# Mutating a minibinder against a plasminogen kringle domain

The target was a kringle domain of pig (Sus scrofa) plasminogen.

Target sequence: CKTGNGKNYRGTTSKTKSGVICQKWSVSSPHIPKYSPEKFPLAGLEENYCRNPDNDEKGPWCYTTDPETRFDYCDIPEC

Starting binder sequence: SERERRARLAFYGRLLELIEEARHSERGLLLLASIFAAFVRRVGEETDDEVRRARDQVHFRLAQEMRPFKNQ

Every complex structure was predicted, and every effect on binding was computed from those models rather than measured.

## 1. p.Ala37Tyr

Ala37, in the binder's second helix, rested against the target's Lys39 and Pro41. With tyrosine there, predicted affinity fell sharply, and the starting design remained the parent sequence. The variant could not be placed reliably on the target, probably because a large, rigid ring did not fit where a methyl group had sat.

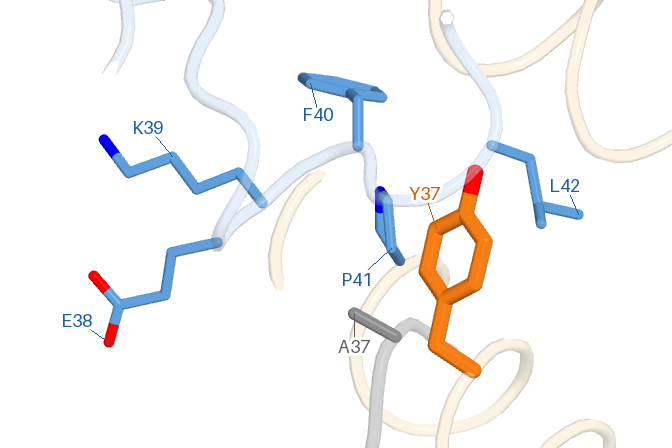
The p.Ala37Tyr mutation, with the old side chain in gray, the new one in orange and target residues Glu38 through Leu42 in blue. These views use one predicted model apiece and draw its polar contacts as dashes; only those that persist from model to model count as bonds in the text.

## 2. p.Phe69Trp

Phe69, in the binder's terminal loop, only grazed the target's Lys34. The tryptophan variant ranked slightly better and became the parent sequence. Its larger ring was just as peripheral, and binder His59 lost its contact with target Phe40 and its hydrogen bond to the Leu42 backbone. The contacts did not explain the gain.

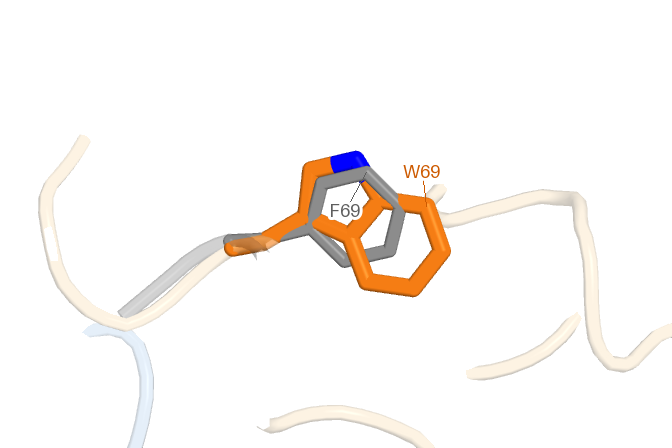
The p.Phe69Trp mutation, with no target residue near enough to draw.

## 3. p.Phe36Leu/p.Arg41Glu

In the binder's second helix, Phe36 lay against target Leu42, while Arg41 touched target Glu38 and hydrogen-bonded to its backbone. The predicted effect of mutating both was slightly positive, and the pair was carried forward.

Neither new side chain kept a steady hold on the target. However, binder Ala33 and His59 now met target Phe40, and His59 recovered its backbone hydrogen bond to Leu42. The helices may have settled more comfortably on this hydrophobic patch, though neither mutation could be credited alone.

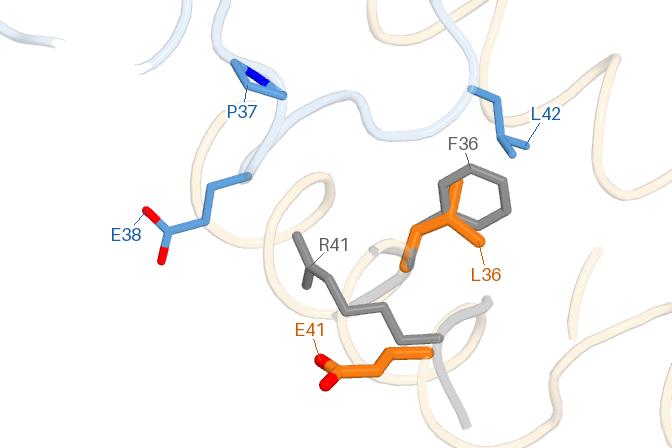
The p.Phe36Leu/p.Arg41Glu pair, with target Pro37, Glu38 and Leu42.

## 4. p.Gln72Glu

The binder's last residue, Gln72, made only glancing contact with target Lys34 and Arg70. Glutamate left predicted affinity essentially unchanged and was not kept. It barely reached the same residues, suggesting that a complementary charge offered little on a presumably mobile chain end.

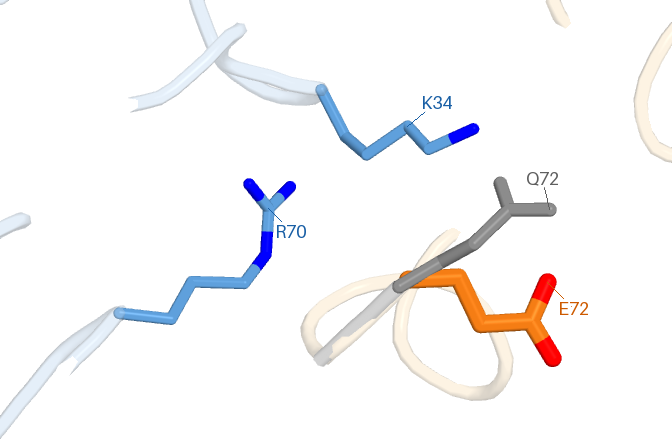
The p.Gln72Glu mutation, with target Lys34 and Arg70.

## 5. p.Asn71Asp

Asn71, in the binder's terminal loop, leaned on the target's Phe71. The aspartate variant was predicted to bind better and became the parent sequence. Asp71 kept that contact, while binder Phe60 shifted from target Asn55 to Leu42. A negative charge might suit the nearby target Arg70, but no salt bridge appeared, so the cause remained uncertain.

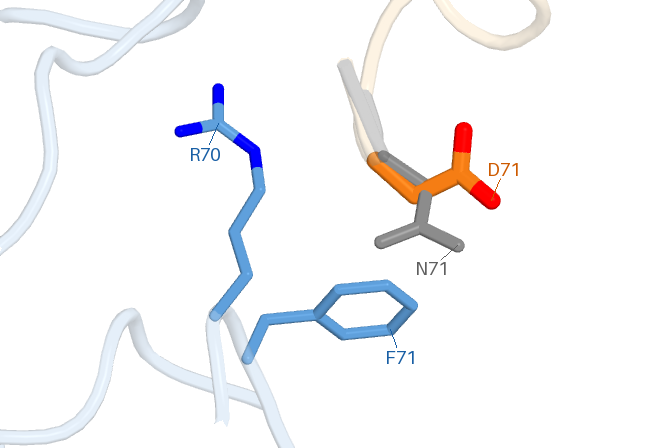
The p.Asn71Asp mutation, with target Arg70 and Phe71.

## 6. p.Lys70Leu

Lys70, in the same binder loop, lay among the target's Tyr35, Trp61 and Phe71 and formed salt bridges with Asp54 and Asp56. Its backbone also hydrogen-bonded to target Arg70. Leucine was expected to reduce affinity greatly and was discarded.

No dependable binding arrangement emerged. Lysine suits such a pocket because its hydrocarbon stem can lie along aromatic rings while its charged tip reaches the acids. Leucine is shorter, branched and uncharged, and presumably left those acids without a partner.

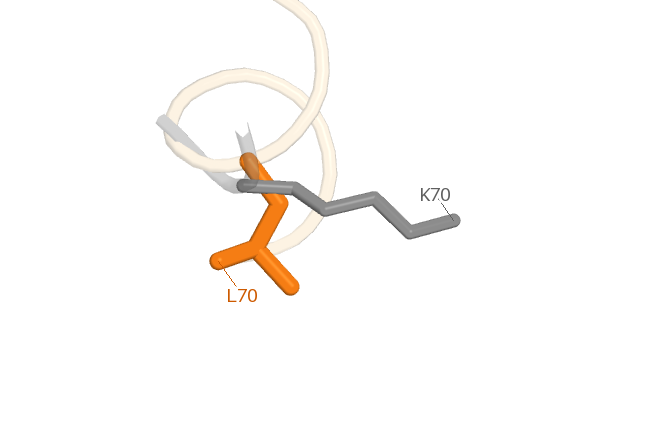
The p.Lys70Leu mutation, with the parent binder overlaid on the variant's pose and no target residue near enough to draw.

## 7. p.Arg67Lys

Arg67, in the binder's third helix, lay against target Asp54, formed a salt bridge with it and hydrogen-bonded to the backbones of Asp54 and Asn55. Its own backbone bonded to target Tyr35. The lysine variant ranked worse, so arginine stayed.

Lysine preserved these interactions except the bond to Asn55, and some packing shifted elsewhere. Arginine's broad guanidinium group can donate hydrogen bonds in several directions, which probably served this target loop better than lysine's compact tip.

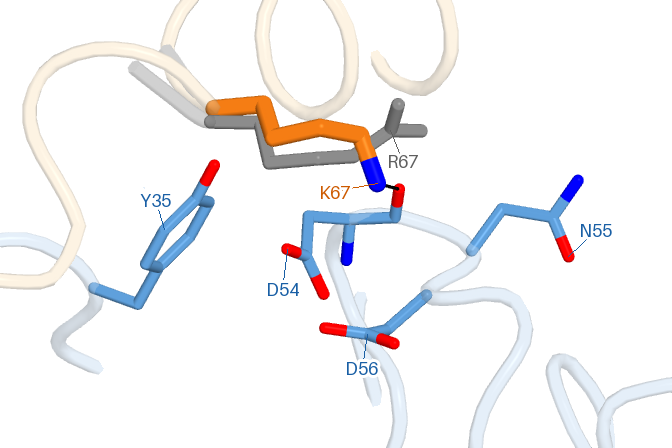
The p.Arg67Lys mutation, with target Tyr35, Asp54, Asn55 and Asp56.

## 8. p.Arg55Ile

Earlier in the third helix, binder Arg55 pressed against target Leu42. Predicted affinity fell with isoleucine, and the parent sequence was retained. Ile55 scarcely reached Leu42, binder Phe60 also left that residue, and binder Ser34 lost its hydrogen bond to target Lys39. Reach seemed to matter more than hydrophobicity here, since arginine's long stem can itself cover a nonpolar neighbor.

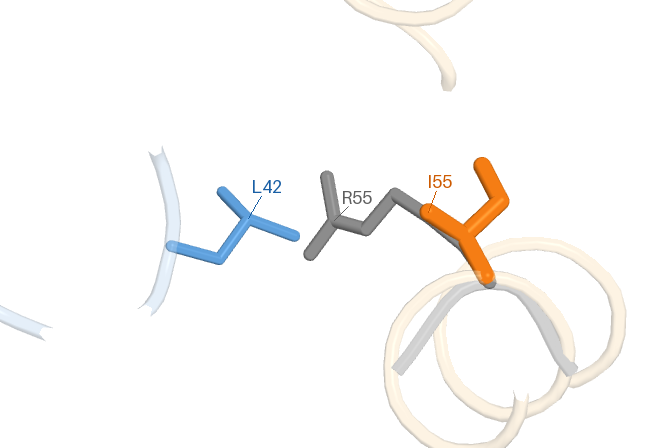
The p.Arg55Ile mutation, with target Leu42.

## 9. p.Glu26Asp

Glu26, in the binder's second helix, lay alongside target Lys34 and formed a salt bridge with it. The aspartate variant was predicted to bind far worse and was dropped. Its position on the target was too uncertain to interpret. Aspartate keeps the charge but is one methylene shorter and less favorable in helices, and either difference could have contributed.

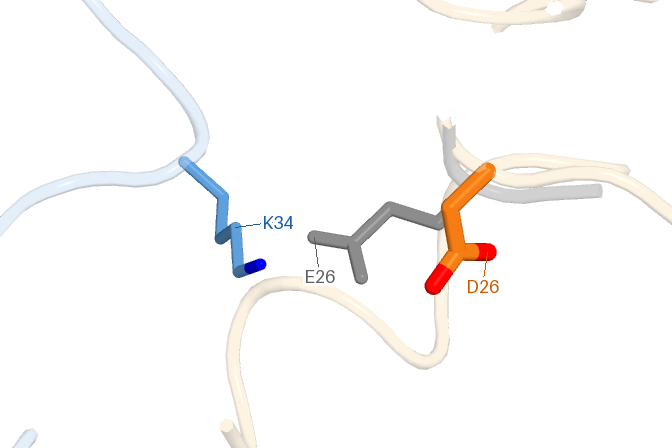
The p.Glu26Asp mutation, with target Lys34.

## 10. p.Leu30Glu/p.His59Gln

Leu30, in the binder's second helix, brushed target Lys34 and Lys39. His59, in the third, nestled against target Phe40, Leu42 and Ala43 and hydrogen-bonded to the Leu42 backbone. The double variant ranked about level with the parent sequence and was not adopted.

Glu30 gained a salt bridge to target Lys39, but binder Ser34 lost its bond to that lysine. Gln59 retained histidine's interactions except the one with Ala43. Gains and losses may have canceled, so a new salt bridge was no guarantee of progress.

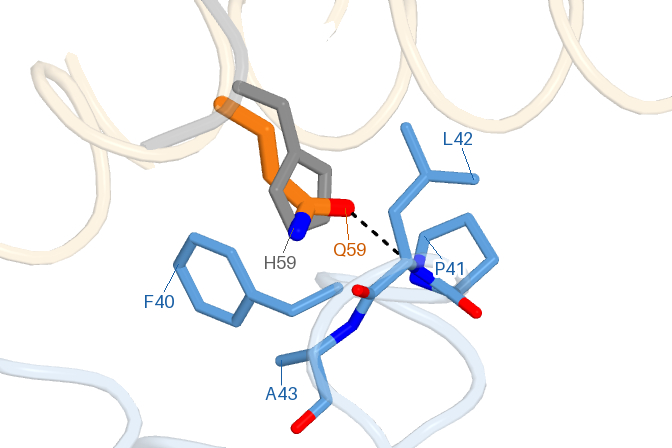
The p.His59Gln mutation of this pair, with target Phe40, Pro41, Leu42 and Ala43.

## 11. p.Ala37Gln

Binder Ala37 now rested on target Pro41. The predicted effect of glutamine was neutral, and alanine stayed. Gln37 still met Pro41, while other contacts were both gained and lost. Unlike tyrosine, flexible glutamine could presumably bend away from a crowded spot.

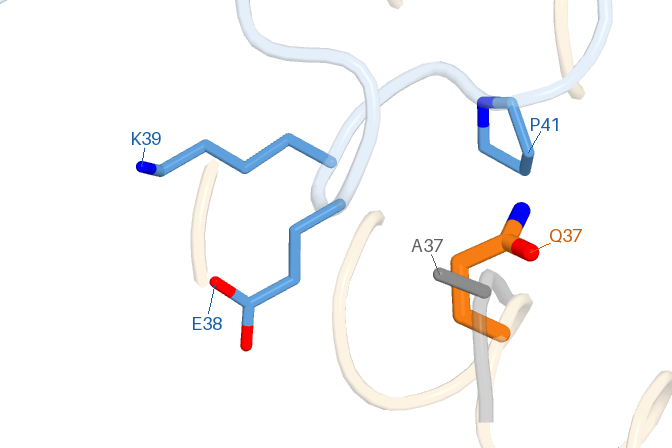
The p.Ala37Gln mutation, with target Glu38, Lys39 and Pro41.

## 12. p.Glu41Arg

Binder Glu41, introduced in variant 3, had no lasting contact with the target. Restoring arginine made predicted affinity rise slightly, giving a new parent sequence. Arg41 again hydrogen-bonded to the backbone of target Glu38, and its charge probably suited that acidic neighbor better. This hinted that Leu36 had been the useful half of the earlier pair, although it was never tested alone.

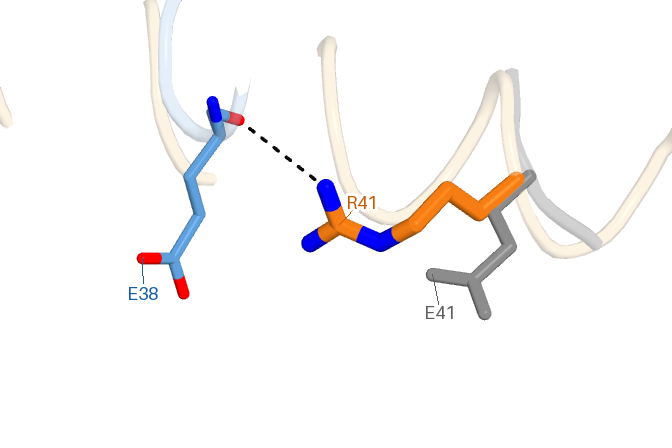
The p.Glu41Arg mutation, with target Glu38.

## 13. p.Asp71Asn

Binder Asp71 sat against target Phe71. Returning to asparagine made no appreciable difference to predicted binding, so aspartate remained. Asn71 kept the same contact, and binder Arg41 added packing against target Glu38. The advantage seen in variant 5 may therefore have depended on the surrounding sequence or reflected variation between predictions.

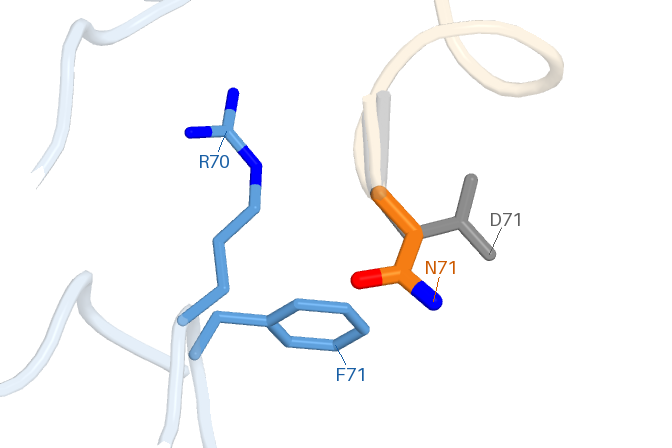
The p.Asp71Asn mutation, with target Arg70 and Phe71.

## 14. p.Trp69Phe

Binder Trp69 only skimmed target Lys34. The reversion to phenylalanine ranked about the same, and tryptophan was retained. Phe69 was equally marginal, although binder Met66 lost a backbone hydrogen bond to target Tyr35. Together with variant 2, this suggested at most a weak preference between the rings.

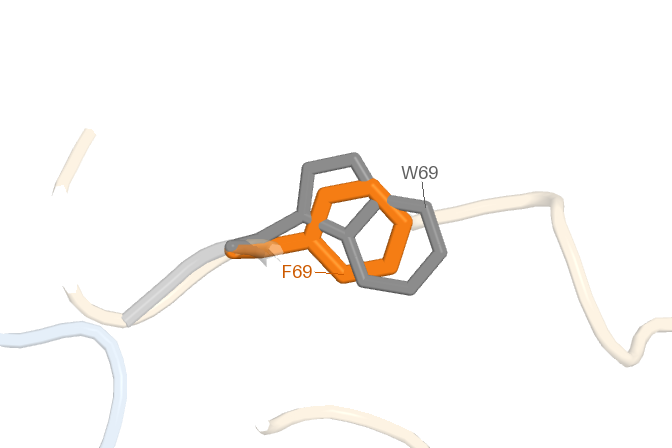
The p.Trp69Phe mutation, with no target residue near enough to draw.

## 15. p.Gly28Ala/p.Phe60Glu

Gly28, in the binder's second helix, had no regular target partner, whereas Phe60, in the third, covered target Leu42 and Ala43. Predicted affinity held steady, and neither mutation was kept.

Ala28 remained off the interface, and Glu60 gave up the hydrophobic contacts and barely reached target Lys7. Binder Leu30 and Gln64 picked up contacts with target Lys39 and Asn55, respectively. Either Phe60 contributed little, or these contacts and alanine's preference for helices offset its loss.

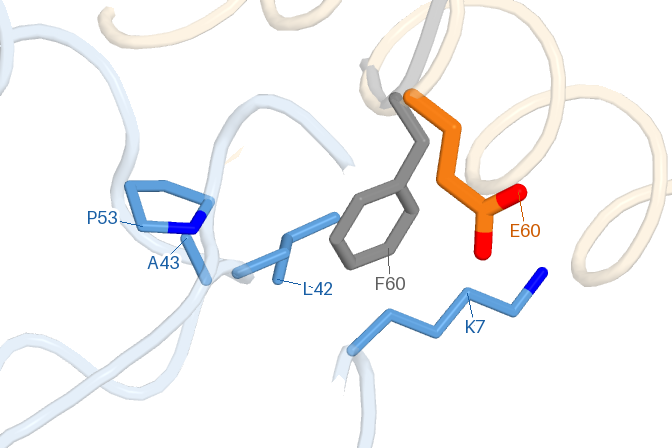
The p.Phe60Glu mutation of this pair, with target Lys7, Leu42, Ala43 and Pro53.

## 16. p.His59Gln

Binder His59 still touched target Phe40, Leu42 and Ala43 and bonded to the Leu42 backbone. On its own, glutamine had a slightly negative predicted effect and was not adopted.

As in variant 10, it kept the hydrogen bond but missed Ala43. Binder Phe60 also moved off target Leu42 and Ala43, while binder Val40 gained contacts with target Pro41 and Leu42. Histidine's flat ring probably filled this patch a little better.

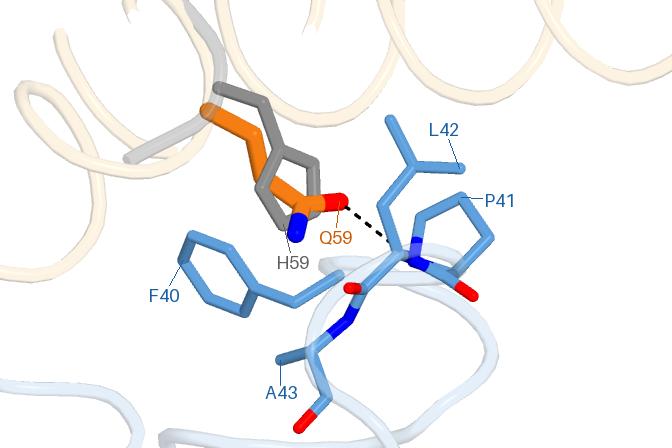
The p.His59Gln mutation, with target Phe40, Pro41, Leu42 and Ala43.

## The final design and what the target favors

The best design was variant 12, carrying p.Phe36Leu/p.Phe69Trp/p.Asn71Asp. It ranked far better than the starting design, and its interface was predicted with moderate confidence.

Final binder sequence: SERERRARLAFYGRLLELIEEARHSERGLLLLASILAAFVRRVGEETDDEVRRARDQVHFRLAQEMRPWKDQ

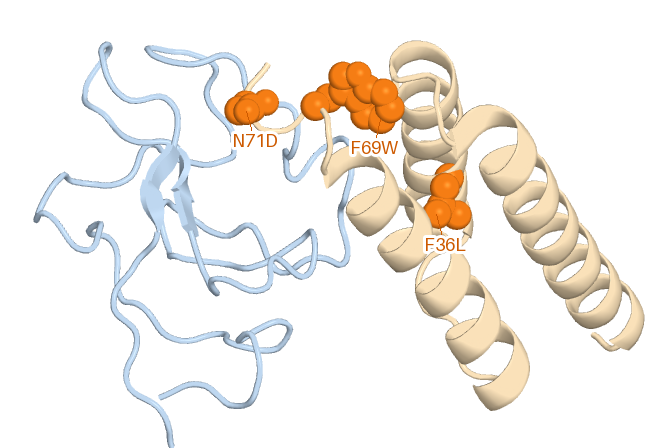
The final complex, with the target in pale blue, the binder in pale orange and side chains that differ from the start as orange spheres.

The predictions favored keeping the binder's original charged anchors. Lys70 occupied the target's aromatic pocket and reached Asp54 and Asp56, Arg67 engaged the target's Asp54 and Asn55, and Glu26 paired with target Lys34. Length and shape appeared to matter alongside charge, since even conservative replacements at binder positions 26 and 67 ranked worse.

Along the target's Glu38 to Ala43 stretch, the models favored a long side chain at binder position 55 and, more mildly, histidine at 59 and arginine at 41, each able to bond to the target backbone. Binder position 37 accepted small alanine or flexible glutamine. Leu36, Trp69 and Asp71 belonged to the best design, but their individual benefits were less certain.

The predictions argued against leucine at binder position 70, shorter side chains at 26, 55 or 67, and a bulky aromatic ring at 37.